Researcher: The target is heat stress transcription factor A-4a from Raphanus sativus.

Target sequence: MVHEYPKGLCSFYSDIYEVVDDPSLDSIISWSKSNKGFVIWNPQELIEKRIVSRFFCRELSQFISDVELFGFRRVKGSKHMKFTNANFVRGQPDLLKKMQSETSFARFKKRRRAARAKAQVEERLQRLQI

Starting minibinder: MSKIEEKINEKVKEFIEKMKNGEDPIETLMEILQSDDLGDPSSAIKFLSKLLKKLDKLEKEDEEFSEDIKFIKPFIKALIRYYKVRQAEEQ

Predicted complex (target, then binder):
Amino acid sequence: MVHEYPKGLCSFYSDIYEVVDDPSLDSIISWSKSNKGFVIWNPQELIEKRIVSRFFCRELSQFISDVELFGFRRVKGSKHMKFTNANFVRGQPDLLKKMQSETSFARFKKRRRAARAKAQVEERLQRLQI
Amino acid sequence: MSKIEEKINEKVKEFIEKMKNGEDPIETLMEILQSDDLGDPSSAIKFLSKLLKKLDKLEKEDEEFSEDIKFIKPFIKALIRYYKVRQAEEQ
Repeated sequence: MVHEYPKGLCSFYSDIYEVVDDPSLDSIISWSKSNKGFVIWNPQELIEKRIVSRFFCRELSQFISDVELFGFRRVKGSKHMKFTNANFVRGQPDLLKKMQSETSFARFKKRRRAARAKAQVEERLQRLQI
Repeated sequence: MSKIEEKINEKVKEFIEKMKNGEDPIETLMEILQSDDLGDPSSAIKFLSKLLKKLDKLEKEDEEFSEDIKFIKPFIKALIRYYKVRQAEEQ
């Protein structure tokens, strides 16, 4: 049960992929038309039928927060709740590990780059104080 | 202190050291949680909860890593919720 994780992949990614890919749930949650994201058609039913209880969420707001936390971007201007990521693709579950890695590494690398730049500026300022 | 509690303390220190050295914090969490040392939900919850407490303190005391800690704390909280569901299912 705990060991349903693929090695190195957080189970959030496999669980959301399975739910979105389940055709019996298409009236509630399904792949987007582009097959590169998903749509929540009926948020109330998503919670009431406990479809997201496997995601350790009892509330829609918590589920949405987790969806965005794990690397999905909400599509602005959409009539329904629509989420996308370039590595969340119908028929390509092997991209999920890349989605996890890019979500973490890109954000962490950006902060380290900023910290190095700040340190270089501070070093230059110290050299100018004669 | 029990053997498992000593192991948990080791893993908390390991995470913090790797985070400070610039290693990917999500990958580090997955390595630790999927190791044989923390194979059950109870041990995982103890590790994550202790780590969260230490990170809360470090966030207040160390501005250098504050943004890194703000990044990883929500993942730790989500994982605690995950393991609590799994723990309940084993009972």

Modeller: Every structure and every effect on binding described here comes from computation, not experiment.

Researcher: The first round edits the binder with M19R, D68N and F75Y. Is that expected to enhance or reduce affinity?

Modeller: It is expected to reduce it, so the start remains the baseline. Binder D68 forms a salt bridge with target R111, which neutral asparagine cannot keep. Binder F75 rests against target L69 and F70, where tyrosine might bury a polar hydroxyl, while M19 has no stable contact. The variant cannot be placed reliably on the target, so these explanations are inferences, and no single edit takes the blame.

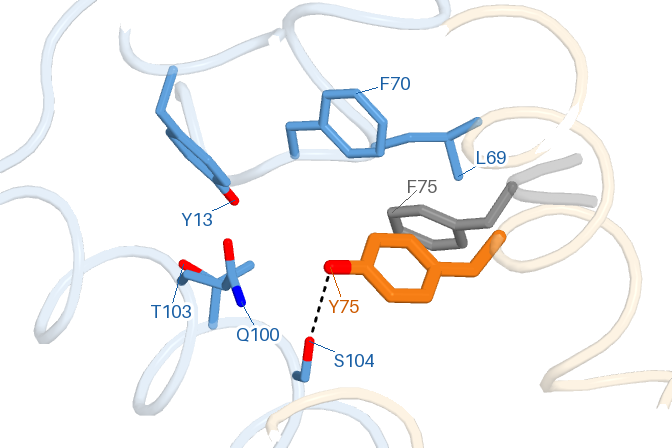
Binder edit F75Y, with the old side chain gray, the new one orange, and target residues including L69, F70 and T103 blue. In every panel, a dashed line is a polar contact in that particular model; a bond that most other predictions lack is treated as absent in the text.

Researcher: Are I26Q, A78T and R81Y together harmful or helpful?

Modeller: Very harmful, by prediction. In the baseline, binder I26 touches target Q100 and S104, A78 meets target F70, and R81 lies against target F56 and Q62 while pairing with D66. No dependable arrangement emerges for the variant. Losing that charge pair and making nonpolar positions polar could both contribute.

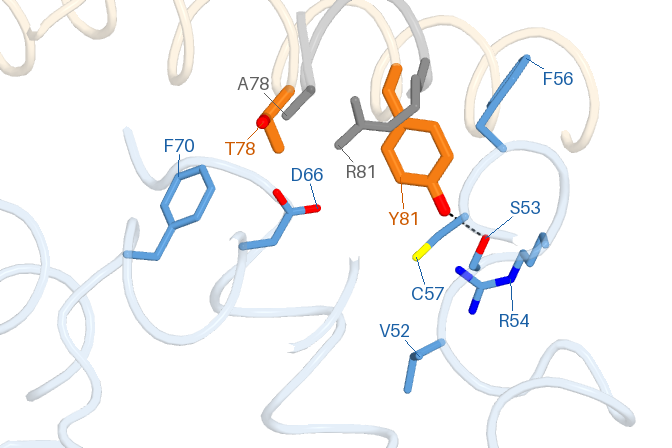
Binder edits R81Y and A78T, with target residues including F56, D66 and F70.

Researcher: Might A78M alone be expected to bind more poorly?

Modeller: Yes, much poorer binding is expected. The binder's small alanine sits against target F70, and with methionine the complex is no longer modelled with confidence. I infer that a long side chain lacks room there, even a hydrophobic one.

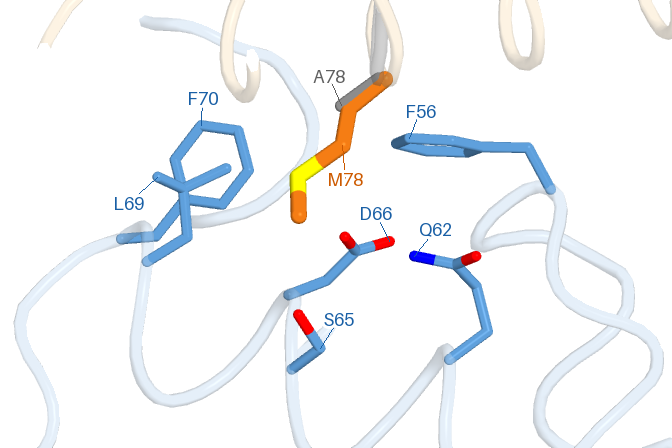
Binder edit A78M, with the variant laid onto the earlier design's pose beside target residues including D66, L69 and F70.

Researcher: What is the expected affinity change for D68R?

Modeller: An increase, making this the baseline. Binder residue 68 leaves target F108 and its salt bridge with R111 to lie against target F105. The binder shifts: its P25 also moves from F108 to F105, and its D24 hydrogen-bonds to the F105 backbone instead of to target S104. Arginine's long side chain suits an aromatic neighbour, and this regrouping may outweigh the lost charge pair.

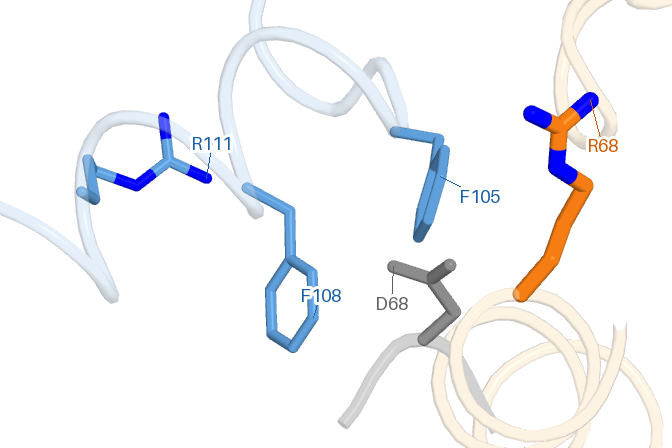
Binder edit D68R with target F105, F108 and R111.

Researcher: Is D24Y expected to be affinity-enhancing or affinity-reducing?

Modeller: Expected to be strongly reducing. D24, in a binder loop, touches target S104 and accepts that backbone hydrogen bond from F105. The variant's placement is uncertain, but a bulky ring probably cannot stand in for the compact carboxylate.

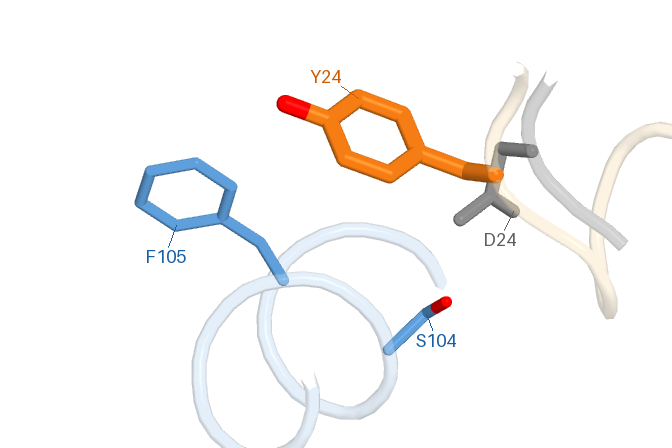
Binder edit D24Y with target S104 and F105.

Researcher: Is the combination of P74D, Y82F and R86Q harmful or helpful?

Modeller: Predicted to be very harmful. All lie in binder helix 4. P74 touches target L69, Y82 hydrogen-bonds to target S11 and D15, and R86 pairs with D15, though near the like-charged target R54. The edits would put a charge beside leucine, remove the hydroxyl and break the salt bridge. Without a trustworthy model of the complex or separate variants, I cannot say which matters most.

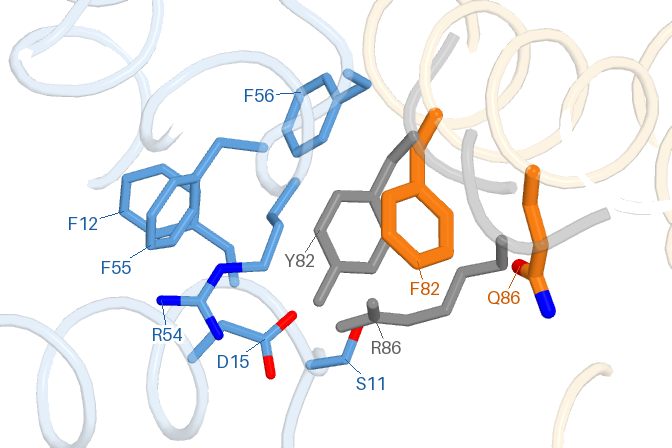
Binder edits Y82F and R86Q, with target residues including S11, D15 and R54.

Researcher: Might Q34E with R68D be expected to bind more poorly?

Modeller: No, predicted binding is similar, and the baseline keeps Q34 and R68. Binder D68 recovers its salt bridge with target R111, while binder D24 and P25 let go of target F105. Binder E34 keeps a hydrogen bond to the target backbone at G8 but loses the one at L9. Since D68R alone is favorable, Q34E may offset its reversal, though the contacts don't show how.

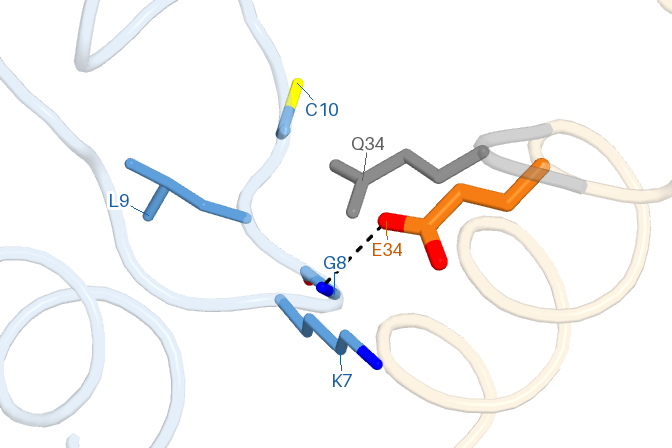
Binder edit Q34E with target K7, G8, L9 and C10.

Researcher: What affinity change is expected for I26L with Y82R?

Modeller: A large increase, and both edits enter the baseline. Binder Y82 hydrogen-bonds to target S11 and D15. Arginine keeps a bond to S11, forms a salt bridge with D15, bonds to the target's F55 backbone and lies against its F12 and F56. A long stem with a charged tip seems well suited to aromatic rings beside an acid. Meanwhile residue 26, in binder helix 2, moves from target Q100 to T103, which binder F75 now also touches. Neither edit can be credited alone.

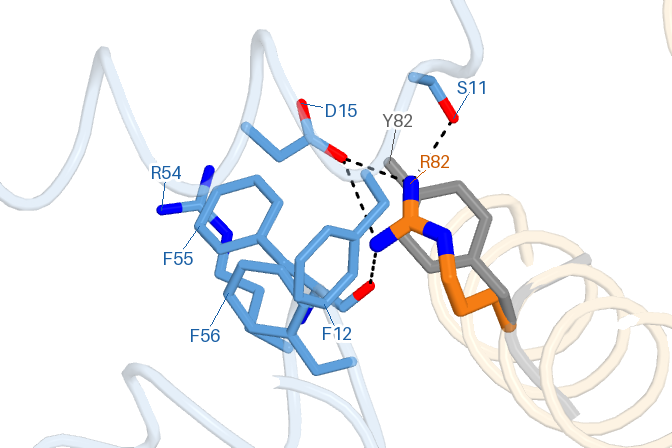
Binder edit Y82R, with target residues including S11, F12, D15 and F56.

Researcher: Are Q34F and P74T expected to enhance or reduce affinity?

Modeller: Expected to reduce it. Binder Q34 touches target G8, and phenylalanine reaches L9 too. Binder residue 74 meets target L69 as either proline or threonine. The contacts don't explain the decline.

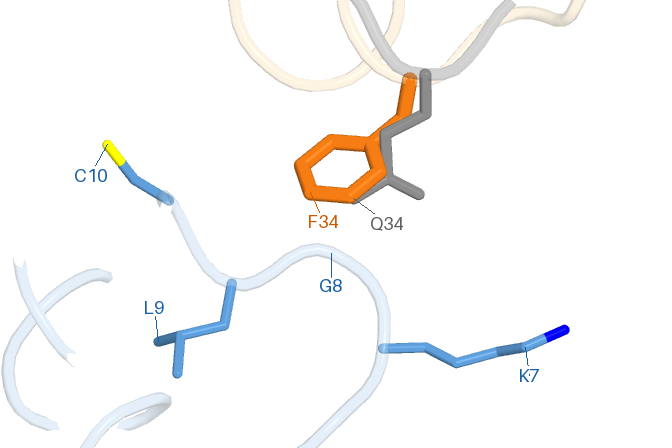
Binder edit Q34F beside target K7, G8, L9 and C10.

Researcher: Is A78V harmful or helpful?

Modeller: Harmful here, according to the prediction. Valine keeps alanine's contact with target F70 and adds D66, but farther along the helix, binder V85 loses target R54 and F55. The extra bulk may alter how the helix sits.

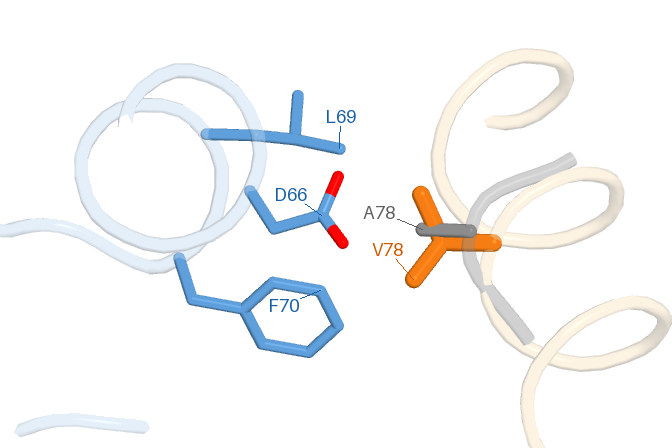
Binder edit A78V with target D66, L69 and F70.

Researcher: Might the P41V variant be expected to bind more poorly?

Modeller: Yes, poorer binding is expected. Neither residue at this position in binder helix 3 consistently touches the target. Elsewhere, binder E27 and R82 gain hydrogen bonds, but V85 loses target F55 and E89 loses its salt bridge with target R50. The effect looks indirect, perhaps because proline helps set the binder's shape.

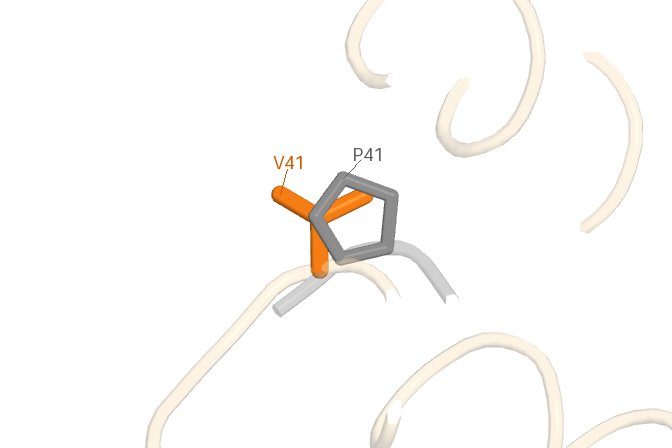
Binder edit P41V, with no target residue near enough to be drawn.

Researcher: What is the expected affinity change for R86Y?

Modeller: A large decrease. Binder R86 only grazes target S11, whereas tyrosine reaches target Y5, P6 and F56. The binder repositions and gains contacts near the start of the target chain, but its R82 loses target F12, and its V85 loses target R54 and F55. The new contacts seem to come at the cost of a better overall fit.

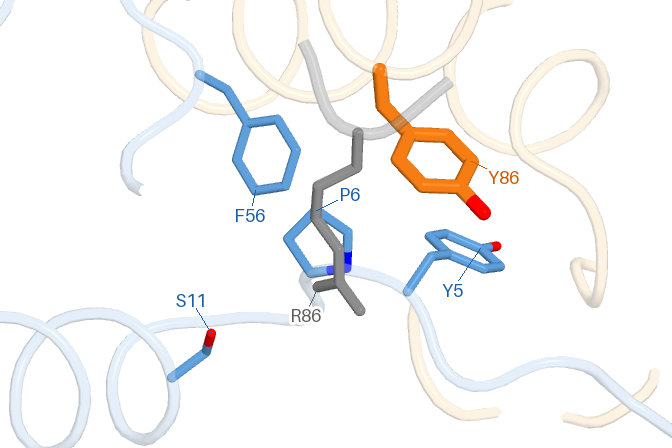
Binder edit R86Y with target Y5, P6, S11 and F56.

Researcher: Is V85W expected to be affinity-enhancing or affinity-reducing?

Modeller: Expected to be reducing. Valine sits against target R54 and F55, while tryptophan spreads over S53, F56, C57 and R58. Binder R81 gains a hydrogen bond to the target's F56 backbone, but R82 loses its own to F55, and binder E89 parts from target R50. The large ring probably disturbs its neighbours.

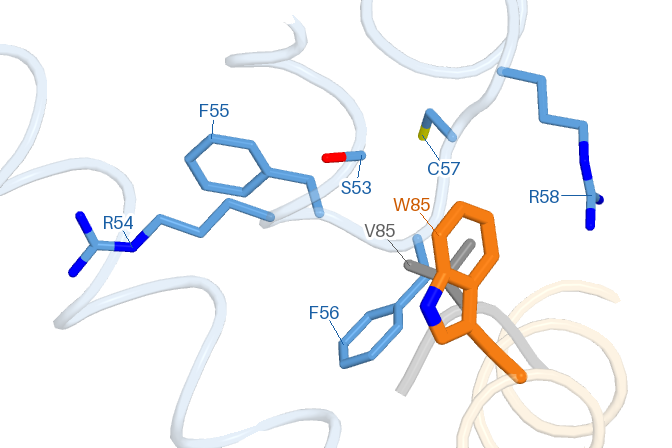
Binder edit V85W with target residues S53 through R58.

Researcher: Is E67P harmful or helpful?

Modeller: Very harmful, as modelled. Binder E67 touches target F105 and forms a salt bridge with R116, and proline keeps only the F105 contact. Binder P25 also loses F105, and V85 slides from target R54 and F55 to F56. Besides removing the charge, proline lacks a backbone NH and may distort helix 4.

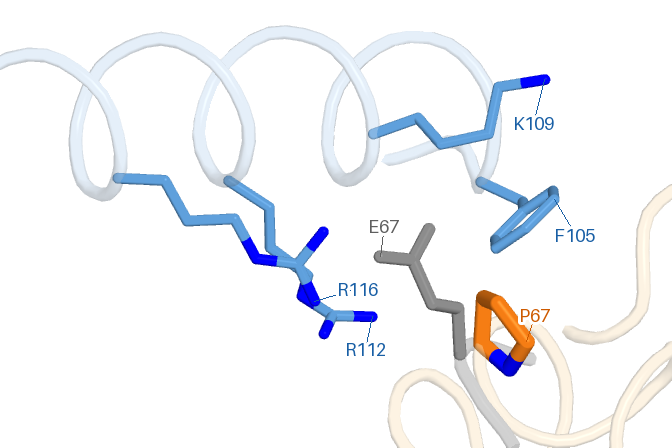
Binder edit E67P with target F105, K109, R112 and R116.

Researcher: Might K20L, A78V and E89R together be expected to weaken binding?

Modeller: No, this variant is predicted to bind better and becomes the baseline. Binder residue 89 trades its salt bridge with target R50 for a hydrogen bond to the target's R54 backbone. Residue 20, in binder helix 1, has no lasting contact either way. Binder V78 again touches target D66 and F70, and V85 again loses its contacts. Since A78V alone is unfavorable, the gain presumably depends on K20L, E89R or the combination.

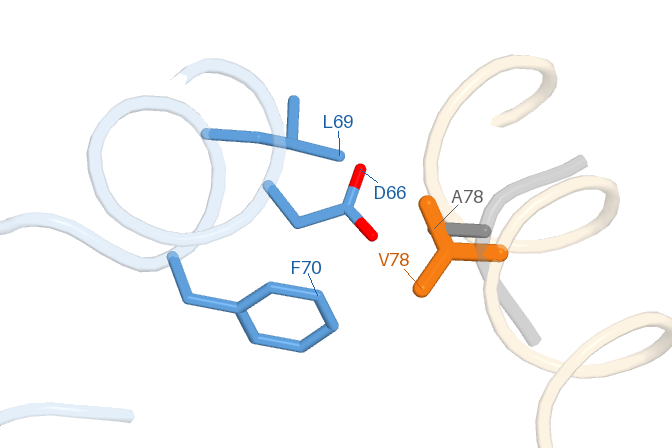
Binder edit A78V beside target D66, L69 and F70.

Researcher: What is the expected affinity change for F75N?

Modeller: A large decrease. Binder F75 spans target L69, F70 and T103, but asparagine reaches only L69. Binder D24 and E27 also lose hydrogen bonds to target F105 and Q100, and new contacts elsewhere don't appear to compensate. A small polar side chain probably leaves this hydrophobic patch poorly covered.

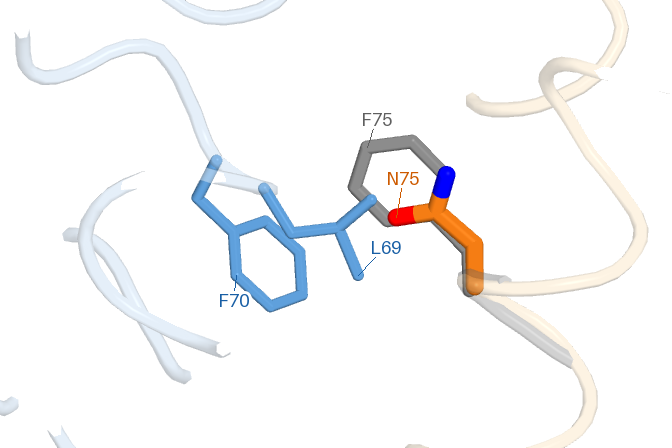
Binder edit F75N, with the old binder laid onto the new pose beside target L69 and F70.

Researcher: Which design is best overall?

Modeller: The one carrying K20L, I26L, D68R, A78V, Y82R and E89R. Its interface is confidently modelled, and it is predicted to bind far better than the start.

Final sequence: MSKIEEKINEKVKEFIEKMLNGEDPLETLMEILQSDDLGDPSSAIKFLSKLLKKLDKLEKEDEEFSERIKFIKPFIKVLIRRYKVRQAREQ

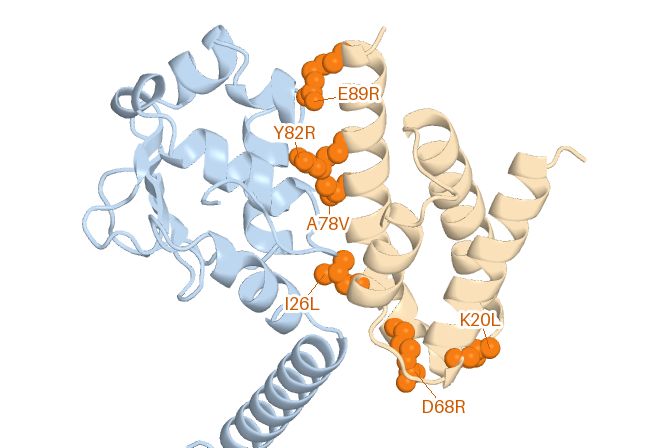
The whole final complex, with the target pale blue, the binder pale orange, and side chains that differ from the start as orange spheres.

Researcher: What does this target want from a binder?

Modeller: The predictions favor a hydrophobic face on binder helix 4, with P74, F75 and a small residue at 78 covering target L69 and F70. Alanine fits at 78, and valine is carried forward only alongside other edits. Beside that face, binder R81 and R82 pair with target D66 and D15.

They also favor surrounding target F105 with binder P25, E67, R68 and F71, while D24 bonds to its backbone and E67 pairs with a nearby target arginine. From binder helix 2, L26 meets target T103, E27 pairs with target K97, and Q34 bonds to the target backbone at G8 and L9, though their separate worth is untested.

The predictions disfavor bulky replacements at binder positions 24, 78, 85 and 86, a small polar residue at 75, proline at 67 and valine in place of P41. Added contacts deserve caution when they displace existing ones.